Our target was a phage Cro-like repressor from Lactobacillaceae: MPKINLSFIKKRRQSLGLNQSEMAKRLGMSSKSNYSRYETGIYTFDSTHVPLLAAALKVSMDSLYTRKVSNLETLSNIPAQREEAVK

Our starting design was a 90-residue minibinder: NNNGGGGPQVVPPEEWAENATDDDMETYAENLEDEEEVDPDDRKFFRFMRRAVRYLKRLKKKGLLSKQKLKVLRRLKKYLKRLRKKLAAQ

The two are predicted to dock like this:
């Protein structure tokens, strides 16, 4: 199953000049604190969030996901590097 | 206390802490500047962060934290203090 690319979401949000309060409003979330929990991976975005994320970030829904089985064999610097802990 | 019926899925604190980055801390720092209202989930979130900090402290005692993770731990403790004050003031 593909995962939501949190690093991409953060970078895209920042590049558009959107703050967390604006994202919360666009996603129907109660507070920017709630949004921050999703952006940092404490909460998991679900399928109801995906169309709203795409609209808010002006990207396709497909671009929100990492491709686990894609042909990204040269990507030691994969955008979804949240799982790579450095010792 | 999280039954999963309509609430968000929550990642285990220790798993989250293993993957937490300075970018995550930047997101929290950005968020702290003007937050006045207590969010309904702030108390659960406080407990989440306490477990995350406790996990990182255990790794630090064992000499298992990278330089980057020591920075994350420092910033997380700061955020936890702010959150504690927010909850106590309300």
């Amino acid at each position: 199953m593909p995962k939501i690319n949190l690093s991409f979401i953060k970078k895209r949000r920042q590049s558009l000049g959107l703050n967390q309060s604006e994202m919360a409003k666009r996603l129907g979330m109660s507070s920017k604190s709630n949004y921050s929990r999703y952006e940092t991976g404490i909460y998991t975005f679900d399928s109801t969030h995906v169309p709203l994320l795409a609209a808010a970030l002006k990207v396709s829904m497909d671009s929100l996901y990492t491709r686990k089985v894609s042909n990204l064999e040269t990507l030691s610097n994969i955008p979804a590097q949240r799982e790579e802990a450095v010792k | 206390n999280n039954n999963g019926g309509g609430g968000p899925q929550v990642v285990p604190p220790e798993e989250w802490a293993e993957n937490a980055t300075d970018d995550d801390m930047e997101t929290y720092a950005e968020n702290l500047e003007d937050e006045e209202e207590v969010d309904p989930d702030d108390r659960k979130f406080f407990r989440f962060m306490r477990r995350a900090v406790r996990y990182l402290k255990r790794l630090k005692k064992k000499g298992l934290l990278s330089k980057q993770k020591l920075k994350v731990l420092r910033r997380l403790k700061k955020y936890l203090k702010r959150l504690r004050k927010k909850l106590a003031a309300q």

Let's begin with the site. The binder's second helix lay across target S36 and T40, with target K10, R13 and K32 offering positive charges around it. An early binder loop ran along target I42, Y43 and T44, and an acidic loop faced target S31 and R37.

All structures and binding outcomes here were computed, and none was measured. Each variant was made from the template, meaning the best design so far. Residues are the binder's unless I call them the target's.

## Variant 1

We began with Q9->S, D23->R and E26->R. Q9 had made a backbone hydrogen bond with target T44, and both acids had engaged target K10. As a result of these edits, predicted affinity was lost. S9 kept the backbone bond, but the salt bridge from position 26 vanished and R23 sat near target K10, suggesting charge repulsion.

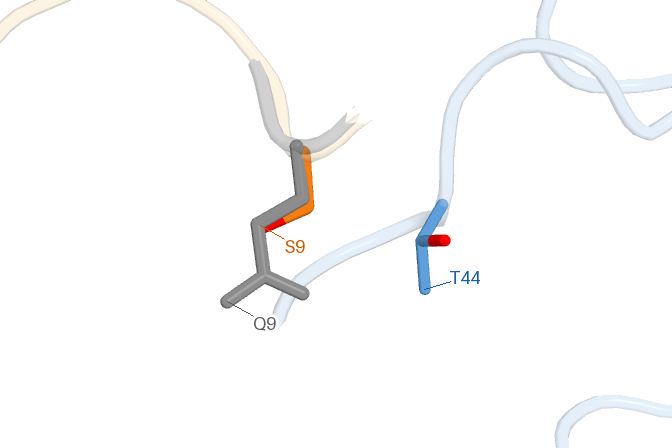
Q9->S beside target T44, with the old side chain gray, the new one orange and the target blue. Only one of the repeated predictions is pictured each time, with dashes for its possible hydrogen bonds; the description keeps to bonds found in a majority of the models.

## Variant 2

E30->K replaced a partner of target R13 and Q20, and F45->R a ring resting on target R37 and I42. Modelled binding was impaired. No reliable pose emerged, perhaps because both edits brought positive charge toward target arginines.

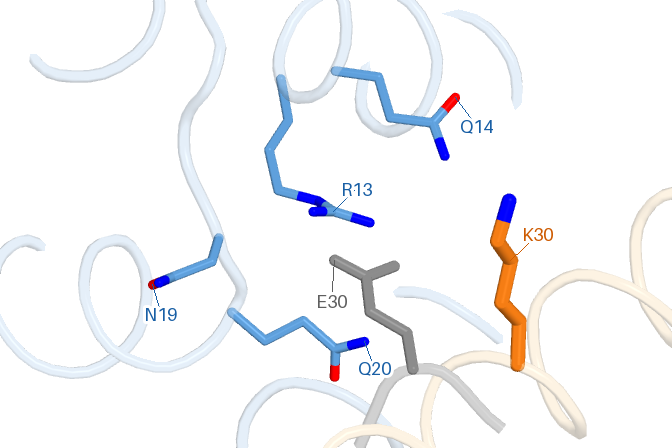
E30->K, overlaid on the template's pose, near target R13 and Q20.

## Variant 3

V10->E and D24->Y changed residues lying against target Y43 and T40, respectively. Predicted affinity seemed about the same as the template's, so neither edit was kept. Both new side chains preserved that packing, which may explain the tolerance.

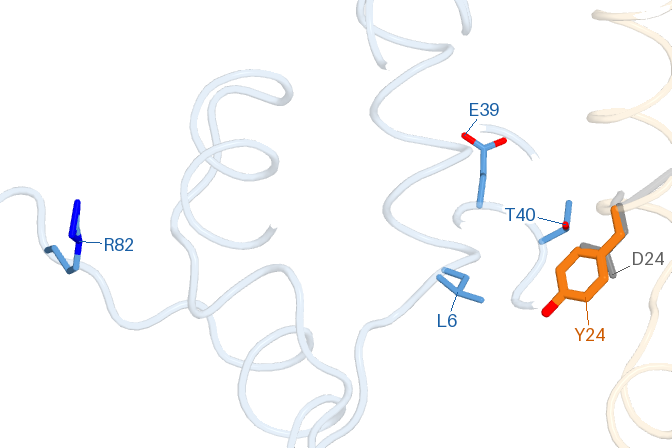
D24->Y near target L6, E39 and T40.

## Variant 4

T27->Y, Y28->L and N31->W reshaped the second helix. All three old residues had touched target S36, with T27 also hydrogen-bonding to target K10 and E39. On this prediction, the edits would weaken binding. The binder could not be placed confidently; the new aromatic rings may have crowded the helix face.

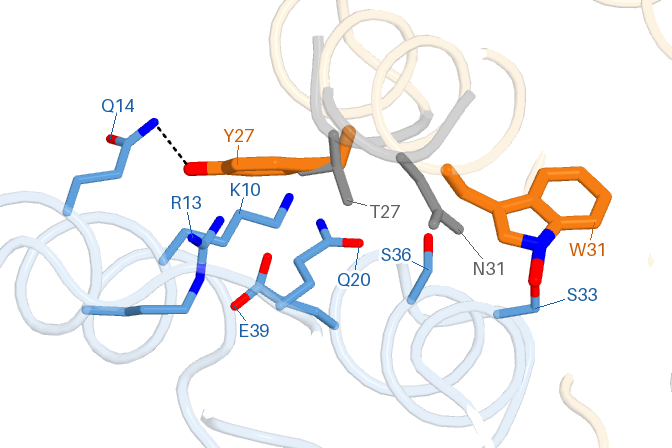
T27->Y and N31->W among target K10, Q20, S33 and S36.

## Variant 5

E18->D shortened an acid with no steady target contact, while D24->E lengthened one resting on target T40. Computed affinity turned out far lower. There was no dependable pose, and the old contacts did not explain so large an effect from such conservative edits.

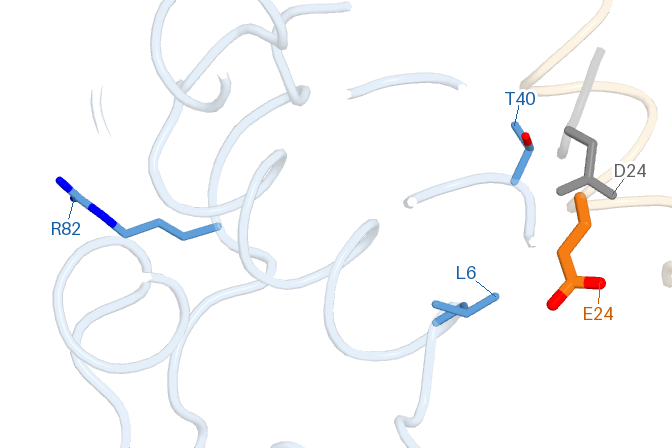
D24->E near target L6, T40 and R82.

## Variant 6

Next came E26->K, E35->Y and D41->Y. E26 had paired with target K10, D41 had hydrogen-bonded to target Y43, and E35 had no steady partner. The edits cost predicted affinity. The tyrosines only grazed the target, probably too little to replace the lost salt bridge and hydrogen bond.

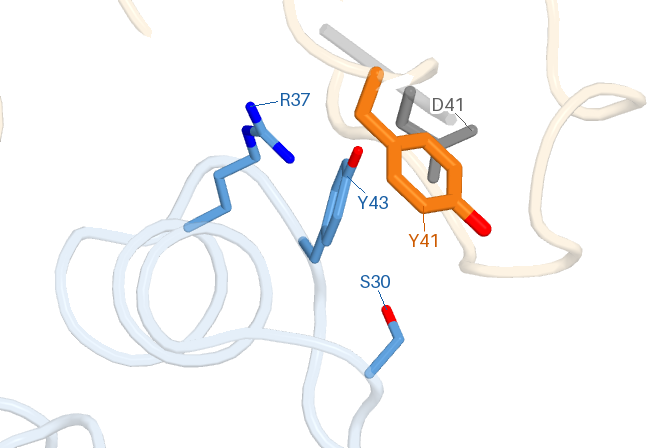
D41->Y near target S30, R37 and Y43.

## Variant 7

T27->S trimmed a residue nestled against target S36 and T40, and D34->T removed the acid paired with target K32. Binding was predicted to suffer. The pose became uncertain, plausibly through losing threonine's methyl group, the salt bridge, or both.

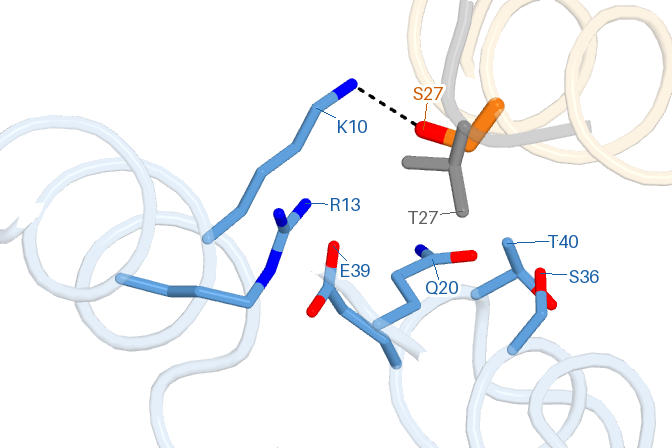
T27->S among target K10, S36, E39 and T40.

## Variant 8

P8->A changed a residue touching target Y43, and N31->G one touching target K32 and S36. Modelled affinity appeared lower than the template's. No trustworthy pose was found. Both edits add backbone freedom, and glycine may have loosened the helix.

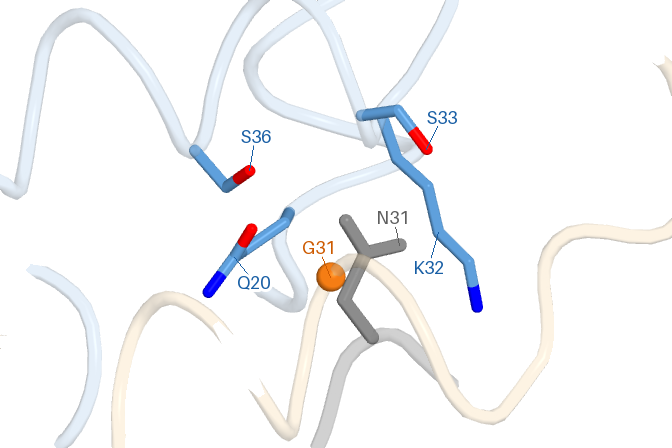
N31->G near target Q20, K32, S33 and S36.

## Variant 9

E35->A and Q68->L altered a loop residue and a fourth-helix residue, neither steadily touching the target. The prediction was weaker binding. The replacements made no steady contact either, but T27 and Y28 lost their packing against target S36, suggesting an indirect effect.

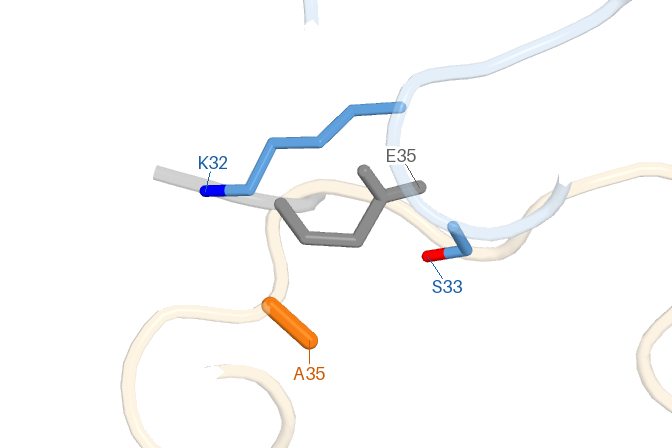
E35->A near target K32 and S33.

## Variant 10

V10->I enlarged a side chain lying on target Y43, while Q68->H changed one outside the interface. Predicted affinity came out far lower. The model gave no reliable placement, and the earlier contacts offered no clear reason.

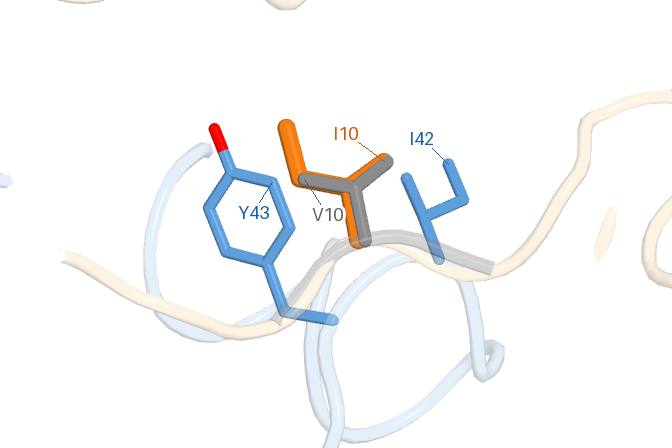
V10->I beside target I42 and Y43.

## Variant 11

Now consider V11->M and Y28->N. V11 had held target I42, and Y28 had covered target S36 and T40. Computed affinity fell as a result. M11 retained its contacts, whereas N28 offered just a hydrogen bond to target S36, so lost packing at position 28 was a likely cause.

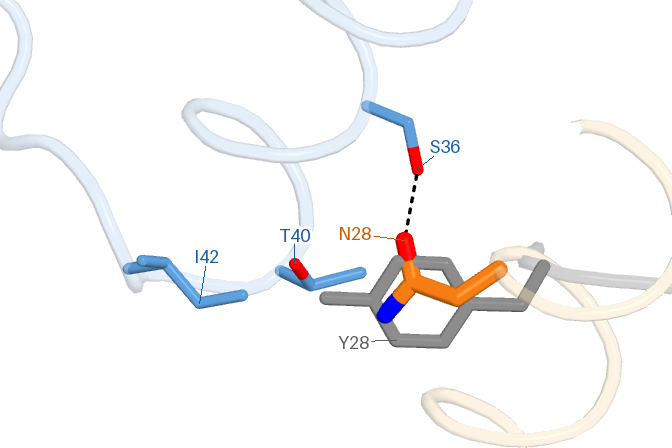
Y28->N near target S36, T40 and I42.

## Variant 12

E35->K and D39->A took two acids from the acidic loop. E35 had lacked a steady partner, but D39 had engaged target S31 and R37. Modelled binding was impaired. Neither replacement held the target, and a less negative loop probably suited this basic patch poorly.

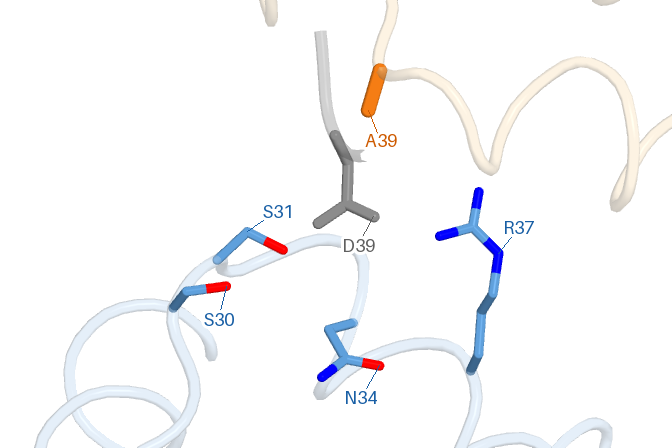
D39->A near target S30, S31, N34 and R37.

## Variant 13

Q9->L and D41->Q changed residues hydrogen-bonded to target T44 and Y43, respectively. Predicted affinity seemingly matched the template's, and the starting design stayed. L9 kept its backbone bond and added packing, while Q41 merely brushed the target. Gains and losses may have cancelled.

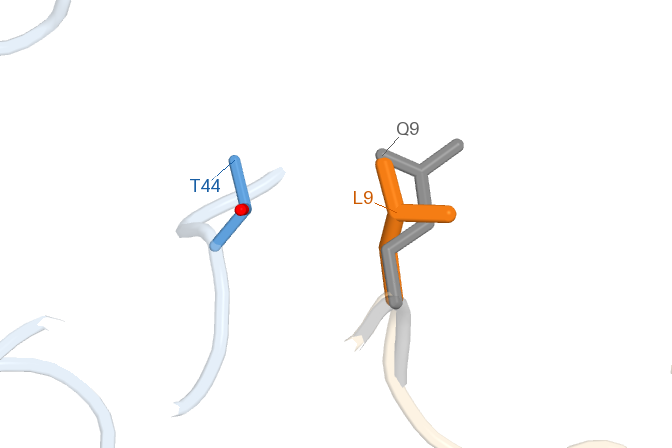
Q9->L beside target T44.

## Variant 14

Y28->L and N31->S shrank two helix residues. Y28 had contacted target S36 and T40, and N31 target K32 and S36. On this prediction, binding would be far stronger, and this became the template. L28 rested on target T40, while S31 lightly touched target Q20, K32, S33 and S36. Smaller side chains may have let the helix settle. Notice that leucine had also appeared in variant 4, with bulkier neighbours, so context evidently mattered.

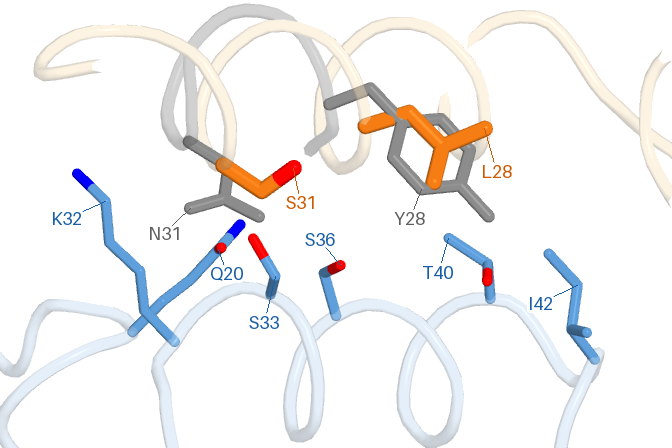
N31->S and Y28->L among target K32, S33, S36 and T40.

## Variant 15

W16->S removed a first-helix ring that lay on target I42 and bonded to the backbone of target T40. D39->L replaced the partner of target S30, S31 and R37. Computed affinity turned out far lower. No confident placement remained, suggesting that one or both had been anchors.

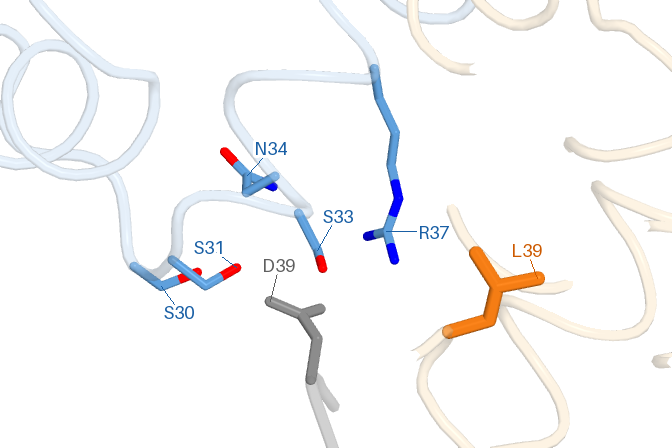
D39->L, overlaid on the template's pose, near target S30, S31 and R37.

## Variant 16

D41->N neutralized the acid bonded to target Y43, and V53->I enlarged a third-helix residue without steady target contact. Predicted affinity was gained, and both edits were carried forward. Neither new residue held the target, but L28 now reached target S36 and I42, and W16 reached target G41. The benefit may have been indirect.

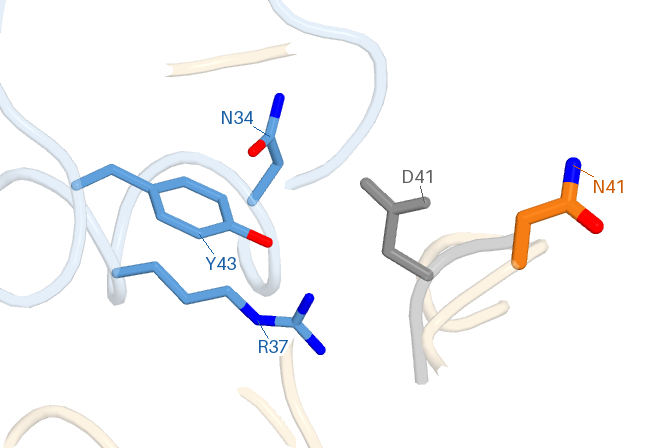
D41->N near target N34, R37 and Y43.

## Variant 17

T27->I came with E37->R and N41->W. T27 had hydrogen-bonded to target K10 and lain against target S36, E39 and T40; E37 had grazed target S31, and N41 had no steady partner. Modelled binding improved, and all three edits entered the template. I27 kept that packing and extended it to target K10, which gained a salt bridge from D24. With R37 and W41 hardly engaged, isoleucine's larger nonpolar surface was a plausible contributor, though never tested alone.

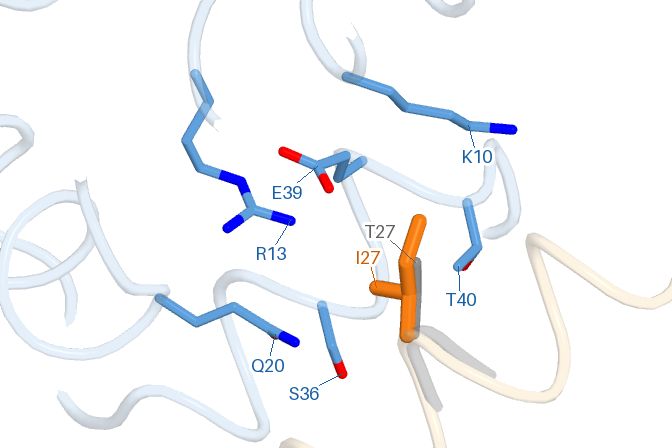
T27->I among target K10, S36, E39 and T40.

## Variant 18

S31->N restored asparagine where serine had touched target S33 and hydrogen-bonded to target S36. E36->D shortened a loop acid without a steady partner. Predicted affinity appeared far lower than the template's. N31 bonded to target Q20 instead, and I27 lost its backbone bond to that residue. Together with variant 14, this suggested that serine fitted better, although neither comparison isolated it.

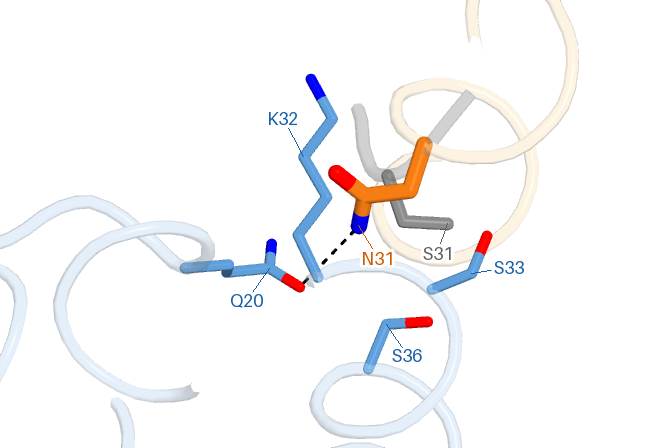
S31->N near target Q20, K32, S33 and S36.

## The design and its lessons

The best design was variant 17, with a confidently modelled interface and far stronger predicted binding than the start. It carried T27->I, Y28->L, N31->S, E37->R, D41->W and V53->I.

Its sequence was: NNNGGGGPQVVPPEEWAENATDDDMEILAESLEDEERVDPWDRKFFRFMRRAIRYLKRLKKKGLLSKQKLKVLRRLKKYLKRLRKKLAAQ

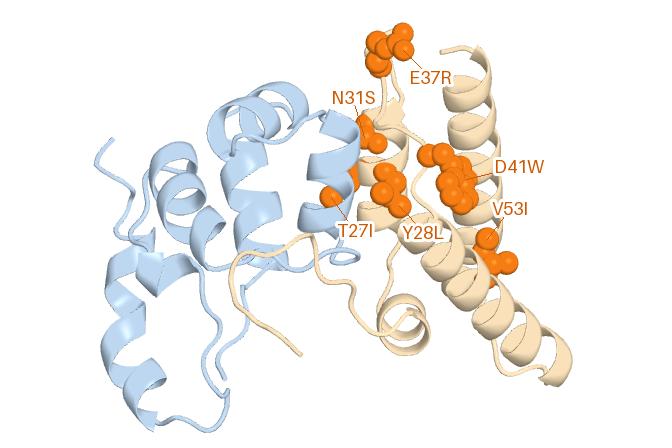
The final complex, with the target pale blue, the binder pale orange and side chains differing from the start as orange spheres.

So what did this target want? At the centre, the predictions favored medium-sized nonpolar side chains, I27 and L28, over target S36 and T40, followed by a small hydrogen-bonding S31. W16, F45, F48 and M49 gathered around target I42. The early loop held target I42 and T44 through the backbones of V11 and Q9, while P8 and V10 covered target Y43. At the edges, the favored design used acids: D24 for target K10, D34 for target K32, and D39 for hydrogen bonds to target S30, S31 and N34. Position 41 did not need its acid.

Because edits always came in groups, the warnings remained inferences. The predictions disfavored positive charges facing target K10 and R13, bulky rings at positions 27 and 31, glycine at 31, asparagine at 28 or 31, and stripping away the ring of W16 or the acid of D39.